Interviewer: What chemical problem does this site pose?

Designer: The target, a putative lumazine-binding protein from Bacteroidota, presents aromatic and aliphatic side chains among charged residues and a glycine-rich loop. A binder must cover the greasy parts without leaving polar groups stranded. Every structure and effect on binding here is computed, not measured.

Interviewer: The target sequence is: MSANKNNNLIADYDAILAVAQVYVEGLKTGNVDLLKQTFHPDGLMAGFMPDGKLTTKLQFLFDFTEENGEAADVKAHVSILHKTETAAVVLVELEDLQGGVGSTDYLSFLKINGDWKALSKVFNLYWGR

The starting binder is: SEDVTPQLKHPDNPNEEEYVAFIKKLERLLKKLKKEYEAATDPQEIYDLIRNMYLTRLVLVTMRISLEDLRAAKAAQ

Predicted structure:
């Protein structure tokens, strides 16, 4: 009889959460290198700007962070919504970006060559709180 | 502080000249907000100005990337 293995290892949950914390730290400190460490180079990002128009380029995240700087007061909550052996969806809730701006970020991850990397960020911005 | 969101609207599918003009408009808005921020003393006004600058930068950076993409597509001919 062949083995019946559980390939959803606790170590993989821990690794995904660690990468999500690097992402949060990148936002908090305004550190583009940490954000680039989170994402695969071919990563994508999409969400609506305050004028209601869609933005679709991951480069936006890096350029905006470079210009805008740190979000020193940001608070974050991170949850793994679901994972498989090689893929995951992670929810990052953010409060108190500059001026009290908030965000709900959905990060989609893949395990690539043994390392978890974000392949996409889809987000919803909030303001006026 | 005034909601800047109406000033962030731009034409659908702008051409190169429209991108350039709108980016200049947003740069002027951001400069105005920075001057108001430097002069502001009321904590709620300061908070609102920081938010308005954040929102303006989001759109400004998006427009700069869009213009770069348009120019790169033209240069590929």
């Amino acid at each position: 009889m062949s083995a019946n293995k559980n390939n959803n290892l606790i170590a993989d949950y821990d690794a995904i959460l660690a990468v999500a914390q690097v992402y949060v730290e990148g936002l908090k400190t305004g550190n583009v290198d940490l954000l680039k460490q989170t994402f695969h180079p071919d990563g994508l990002m999409a969400g609506f700007m305050p004028d209601g128009k869609l933005t679709t380029k991951l480069q936006f995240l890096f350029d905006f962070t470079e210009e805008n700087g740190e979000a020193a007061d940001v608070k974050a909550h991170v949850s793994i919504l679901h994972k498989t052996e090689t893929a995951a969806v992670v929810l990052v809730e953010l409060e108190d970006l500059q001026g009290g701006v908030g965000s709900t970020d959905y990060l989609s991850f893949l395990k690539i060559n043994g390392d978890w990397k974000a392949l996409s960020k889809v987000f919803n911005l909030y303001w006026g709180r | 502080s005034e909601d800047v969101t109406p000033q962030l609207k731009h034409p659908d599918n702008p051409n190169e000249e429209e991108y350039v003009a709108f980016i200049k408009k947003l740069e002027r808005l951001l400069k105005k907000l920075k001057k108001e921020y430097e002069a502001a003393t009321d904590p709620q006004e300061i908070y609102d100005l920081i938010r308005n600058m954040y929102l303006t930068r989001l759109v400004l950076v998006t427009m700069r990337i869009s213009l770069e993409d348009l120019r790169a597509a033209k240069a590929a001919q």

Would the binder's R57L mutant be preferred over that start?

Designer: No, it is predicted to bind far worse. R57, on the binder's third helix, lies against the target's F64 and E67 and hydrogen-bonds to N68. Leucine cannot make that bond, which may be why no reliable pose emerges.

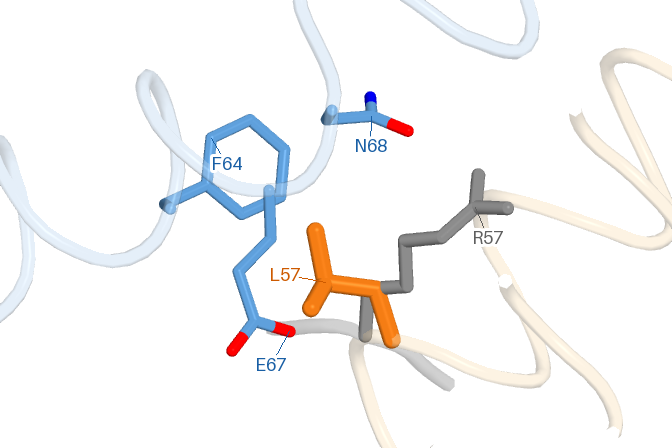
R57L near target F64, E67 and N68, with the old side chain gray, the new orange and target residues blue. Only one of the repeated predictions is pictured each time, with dashes for its possible hydrogen bonds; some don't hold up in repeat predictions, and the text doesn't count them.

Interviewer: Does I46K improve complementarity?

Designer: Yes, predicted binding improves, making this the running best. Neither residue at this third-helix position steadily contacts the target, so the effect is probably indirect. Elsewhere, binder T5 reaches target W127, H10 reaches D51 and R51 bonds to G99's backbone, while I65 leaves K57.

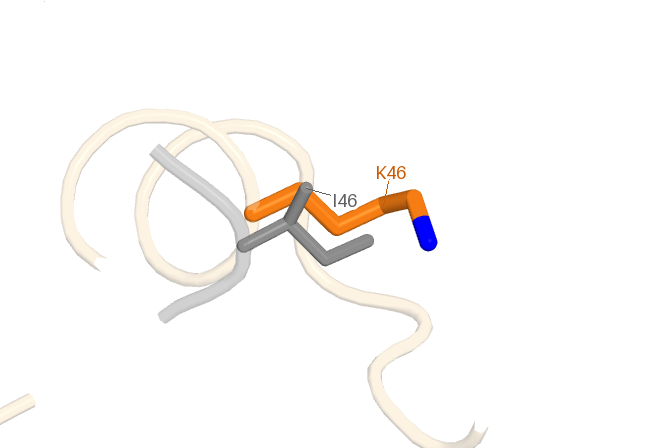
I46K, with no target residue close enough to draw.

Interviewer: True or false: L30Y with V59L binds less tightly than the running best.

Designer: True, far less tightly in the prediction. Second-helix L30 only grazes target E67, and tyrosine has no steady contact. On the third helix, V59 meets target P50 and D51, but leucine keeps only D51. Binder R51 also loses its backbone bond. Either substitution could be responsible.

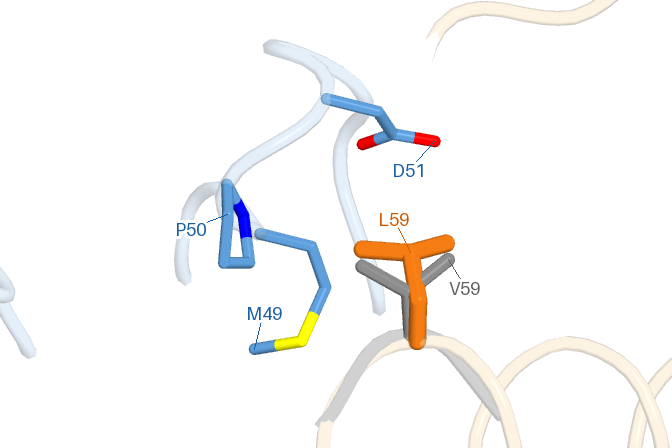
V59L near target M49, P50 and D51.

Interviewer: With R51M, Y54V and L55W, would the complex be more or less stable?

Designer: Far less stable, as modelled, with no dependable placement. Along the third helix, R51 covers target G99, V101, W127 and G128; Y54 nestles among F64, N68, L97, Q98 and V101; and L55 meets P50 and W127. Lost charge, a cavity or crowding could each matter.

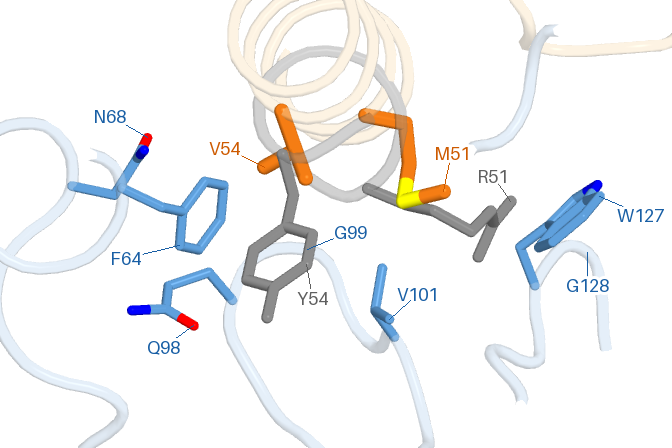
Y54V and R51M near target F64, Q98, G99, V101 and W127.

Interviewer: Would V59A be preferred?

Designer: No, its predicted binding is far weaker, and its pose uncertain. Alanine probably cannot cover target P50 and D51. Since the leucine mutant also fares badly, I infer that valine's compact, branched shape suits this spot.

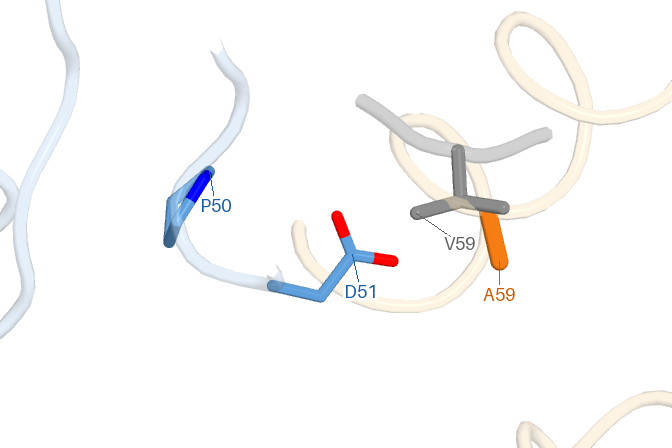
V59A near target P50 and D51.

Interviewer: Do Y47L and R51Y improve the fit?

Designer: No, predicted binding worsens sharply, leaving no trustworthy pose. Third-helix Y47 hydrogen-bonds to target D96 and G100's backbone, and R51 to G99's backbone. Leucine offers no side-chain bonds, and tyrosine lacks arginine's flexible reach. Both mutants replacing R51 suffer, though neither isolates it.

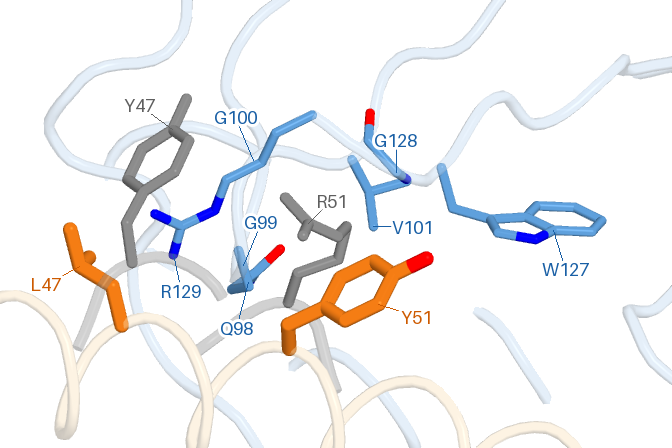
R51Y and Y47L near target G99, G100, V101 and W127.

Interviewer: True or false: I50Y with Y54W binds less tightly.

Designer: True, and the predicted loss is large. I50, a turn before Y54, rests against target Q98 and G99. Enlarging both neighbors may overcrowd that loop, but the placement is too uncertain to tell.

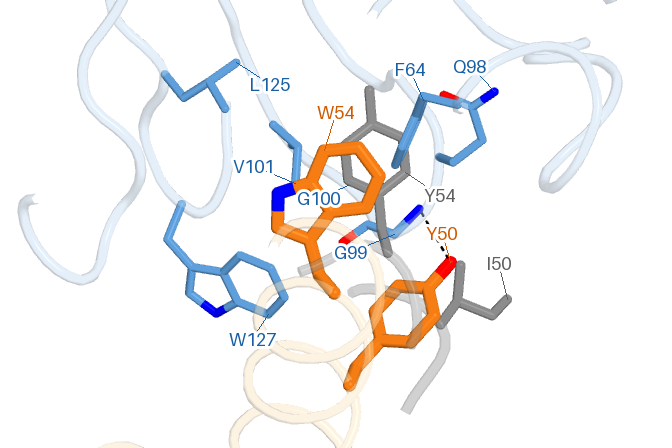
Y54W and I50Y near target F64, Q98, G99 and V101.

Interviewer: Would Y47K with V61T make the complex more or less stable?

Designer: More stable, by prediction, and both carry forward. K47 keeps contact with target G99 but gives up tyrosine's hydrogen bonds. T61, on the same helix, retains valine's branched shape and its contacts with target F60, D63 and F64, while losing E67. These contacts don't explain the gain.

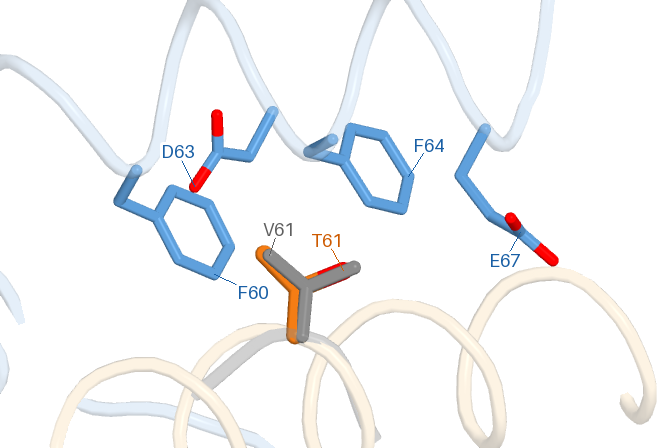
V61T near target F60, D63, F64 and E67.

Interviewer: Would D12S with D69P be preferred?

Designer: No, the running best is expected to bind far better. Loop residue D12 only brushes target K53, and serine adds a backbone hydrogen bond there. Proline, however, removes D69's salt bridge to target K57 and may distort the third helix. I suspect the proline, though it isn't isolated.

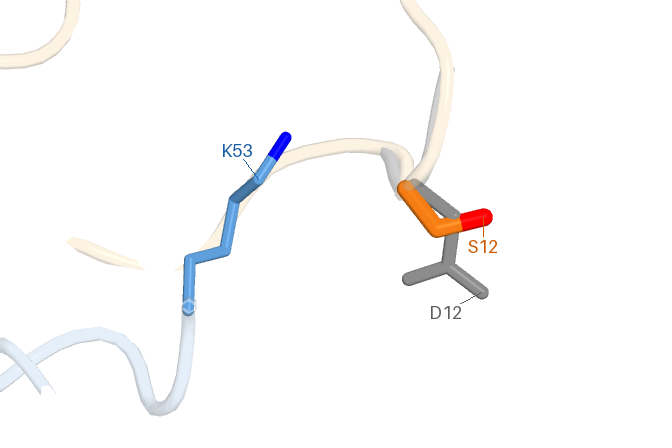
D12S near target K53.

Interviewer: Does Y54E improve complementarity?

Designer: No, modelled binding becomes far worse, with no convincing pose. Glutamate would put a charge where tyrosine's ring meets target F64, L97 and V101. Taken with the valine and tryptophan mutants, this suggests a pocket suited to a ring of tyrosine's size.

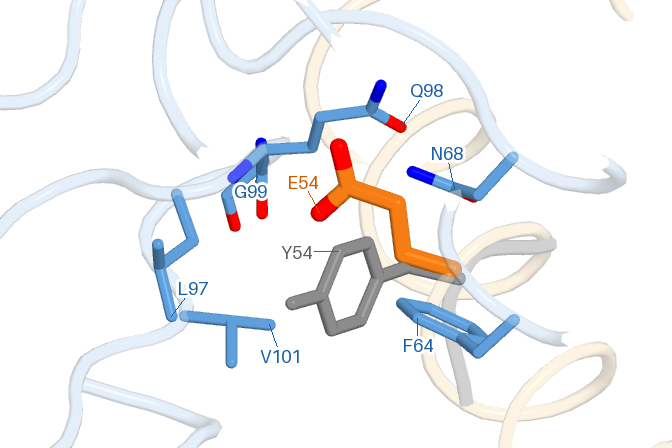
Y54E, laid onto the earlier design's pose, near target F64, N68, L97, Q98 and V101.

Interviewer: True or false: S66R binds less tightly.

Designer: False; predicted binding is roughly equal, so serine stays. Late in the third helix, serine has no steady partner, while arginine reaches the backbone of target L54. That hydrogen bond may only repay the cost of restraining a long side chain.

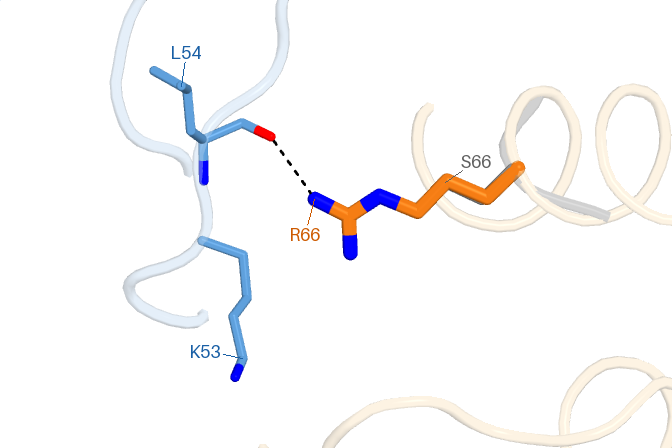
S66R near target K53 and L54.

Interviewer: Would E2M, T61V and T62E together make the complex more or less stable?

Designer: About equally stable, as computed, so none is kept. Position 2, near the binder's N-terminus, has no steady contact either way. V61 regains target E67. Next door, T62 skims target M49, T55 and F60, whereas glutamate settles against them and K53, hydrogen-bonding to T55. The cost of burying its charge may offset that.

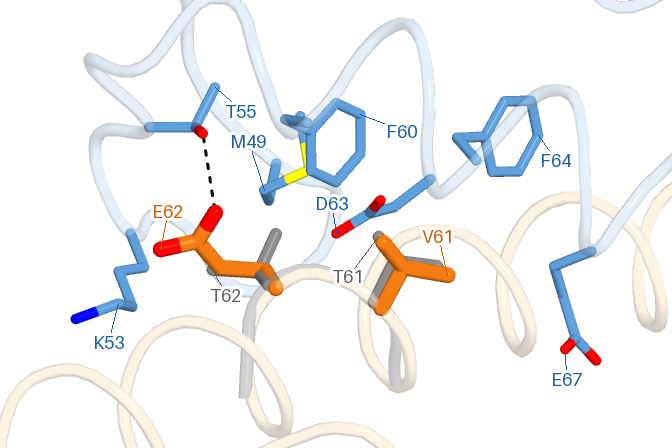
T61V and T62E near target M49, K53, T55, F60 and E67.

Interviewer: Would L8Y with R57A be preferred?

Designer: No, it is predicted to bind worse. On the first helix, tyrosine engages target P50 and D51, which leucine hardly reaches. Alanine, though, loses E67 and the N68 hydrogen bond, and only grazes F64. As with R57L, the missing long, polar side chain is a plausible cause.

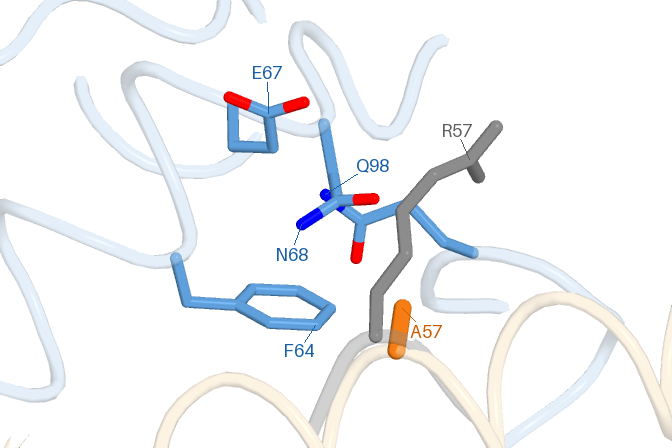
R57A near target F64, E67, N68 and Q98.

Interviewer: Do T61V, T62N and S66R improve the fit?

Designer: Yes, predicted binding improves, and this becomes the running best. V61 recovers target E67. N62 sits against M49, T55 and F60, hydrogen-bonding to T55 and to L54's backbone, which R66 also reaches. A neutral amide plausibly suits this partly greasy strand edge. S66R alone changes little, but the credit belongs to the combination.

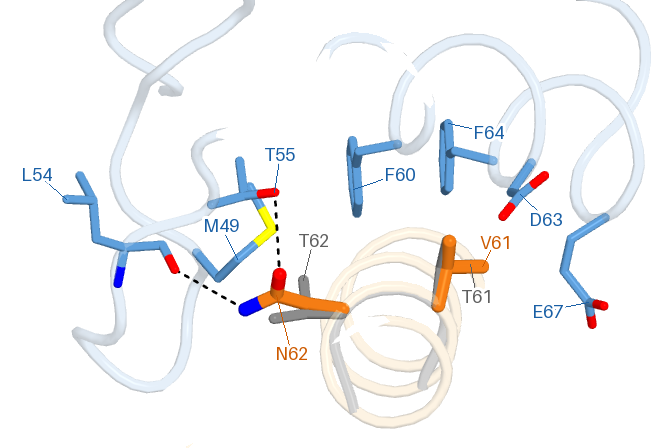
T61V and T62N near target M49, L54, T55, F60 and E67.

Interviewer: True or false: V61Q with N62H binds less tightly.

Designer: True, according to the prediction. Histidine preserves asparagine's hydrogen bonds and adds target K53, but glutamine loses D63 and E67. Binder R64's salt bridge to E67 also goes, although K47 gains one to target D96. Glutamine may fit poorly, but histidine could contribute.

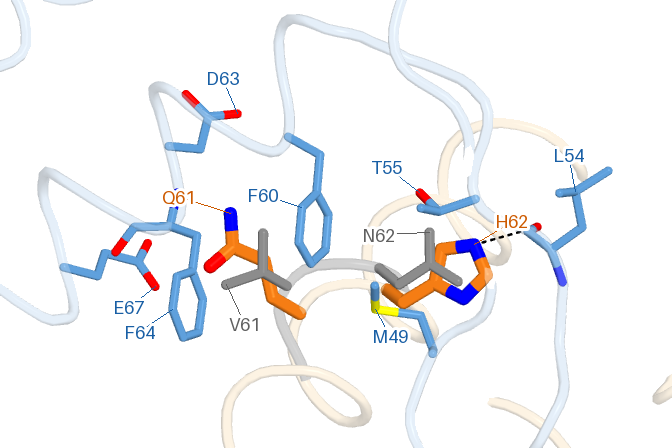
N62H and V61Q near target L54, T55, F60, D63 and E67.

Interviewer: Would L55I make the complex more or less stable?

Designer: About equally stable in the model, so leucine stays. Both isomers contact target P50 and W127, suggesting that this patch accepts either branching pattern.

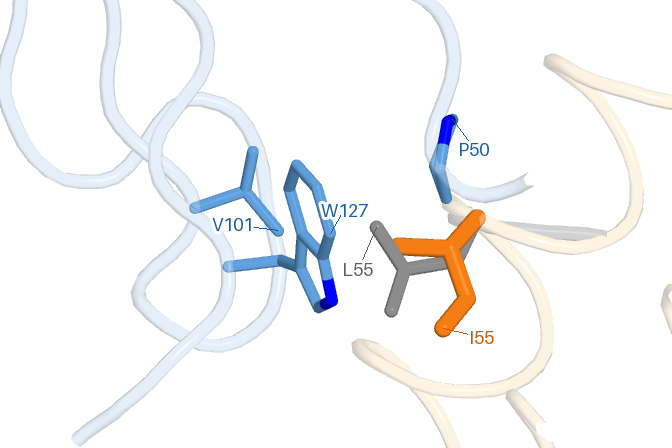
L55I near target P50, V101 and W127.

Interviewer: Would K9T with V61S be preferred?

Designer: No, its predicted binding is weaker. Loop residue 9 loses only a marginal contact with target D51. Serine at 61 keeps F60 and F64 but loses D63 and E67, as glutamine does. That points toward valine or threonine here, though K9T may share the blame.

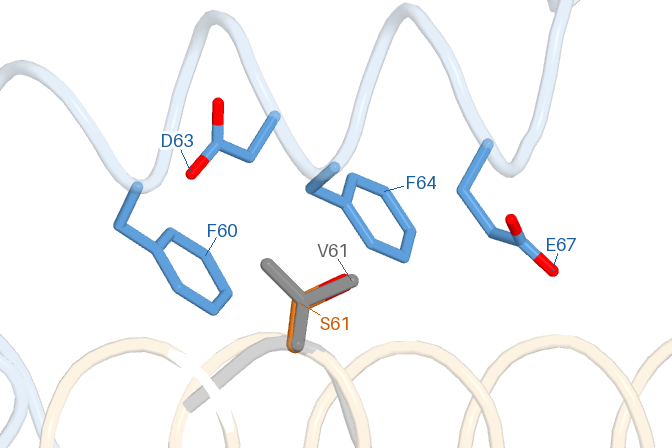
V61S near target F60, D63, F64 and E67.

Interviewer: Do E2M, L8F and K47R improve complementarity?

Designer: No, predicted binding is essentially unchanged, and none is kept. M2 still has no steady partner, F8 lies against target P50 and D51, and R47 meets G99 just as lysine does. The added aromatic contact brings no evident net benefit.

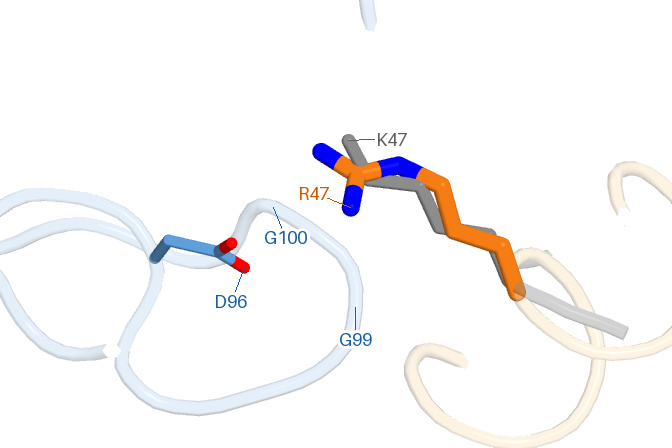
K47R near target D96, G99 and G100.

Interviewer: Which design comes out best overall?

Designer: The one carrying I46K, Y47K, T62N and S66R, with position 61 back at valine. It is predicted to bind far better than the start, through a confidently modelled interface.

Its sequence is: SEDVTPQLKHPDNPNEEEYVAFIKKLERLLKKLKKEYEAATDPQEKKDLIRNMYLTRLVLVNMRIRLEDLRAAKAAQ

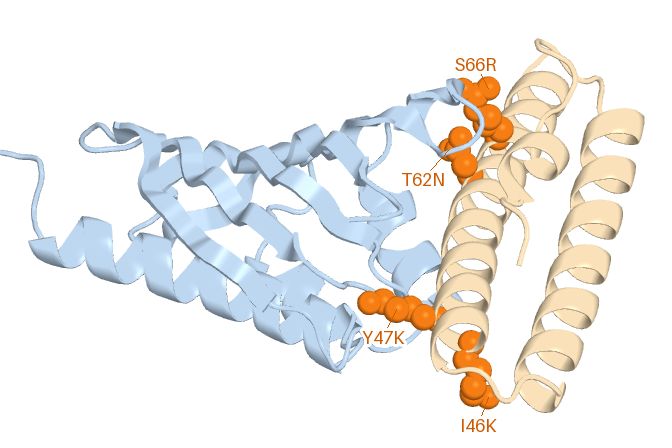
The final complex, target pale blue and binder pale orange, with side chains that differ from the start as orange spheres.

Interviewer: What does this target want from a binder?

Designer: The predictions favor one helix carrying a nonpolar core with polar edges. On the binder, that means tyrosine at 54 beside target F64, L97 and V101, leucine or isoleucine at 55 against P50 and W127, and valine at 59. L58, never varied, covers target M49, P50, F60 and F64. Position 61 appears to need a small, branched side chain, either valine or threonine.

Around that core, they favor arginine at 57 for target N68 and probably at 51 for the glycine loop. They also favor lysine at 46 and, in combination, lysine at 47, asparagine at 62 and arginine at 66, the last two bonding to target L54's backbone. Binder D12, R64 and D69 supply salt bridges to target K53, E67 and K57.

They argue against acidic charge at 54, resizing 54 or 59, removing R57's polar reach and, more tentatively, proline at 69. Extra contacts alone do not ensure better predicted binding.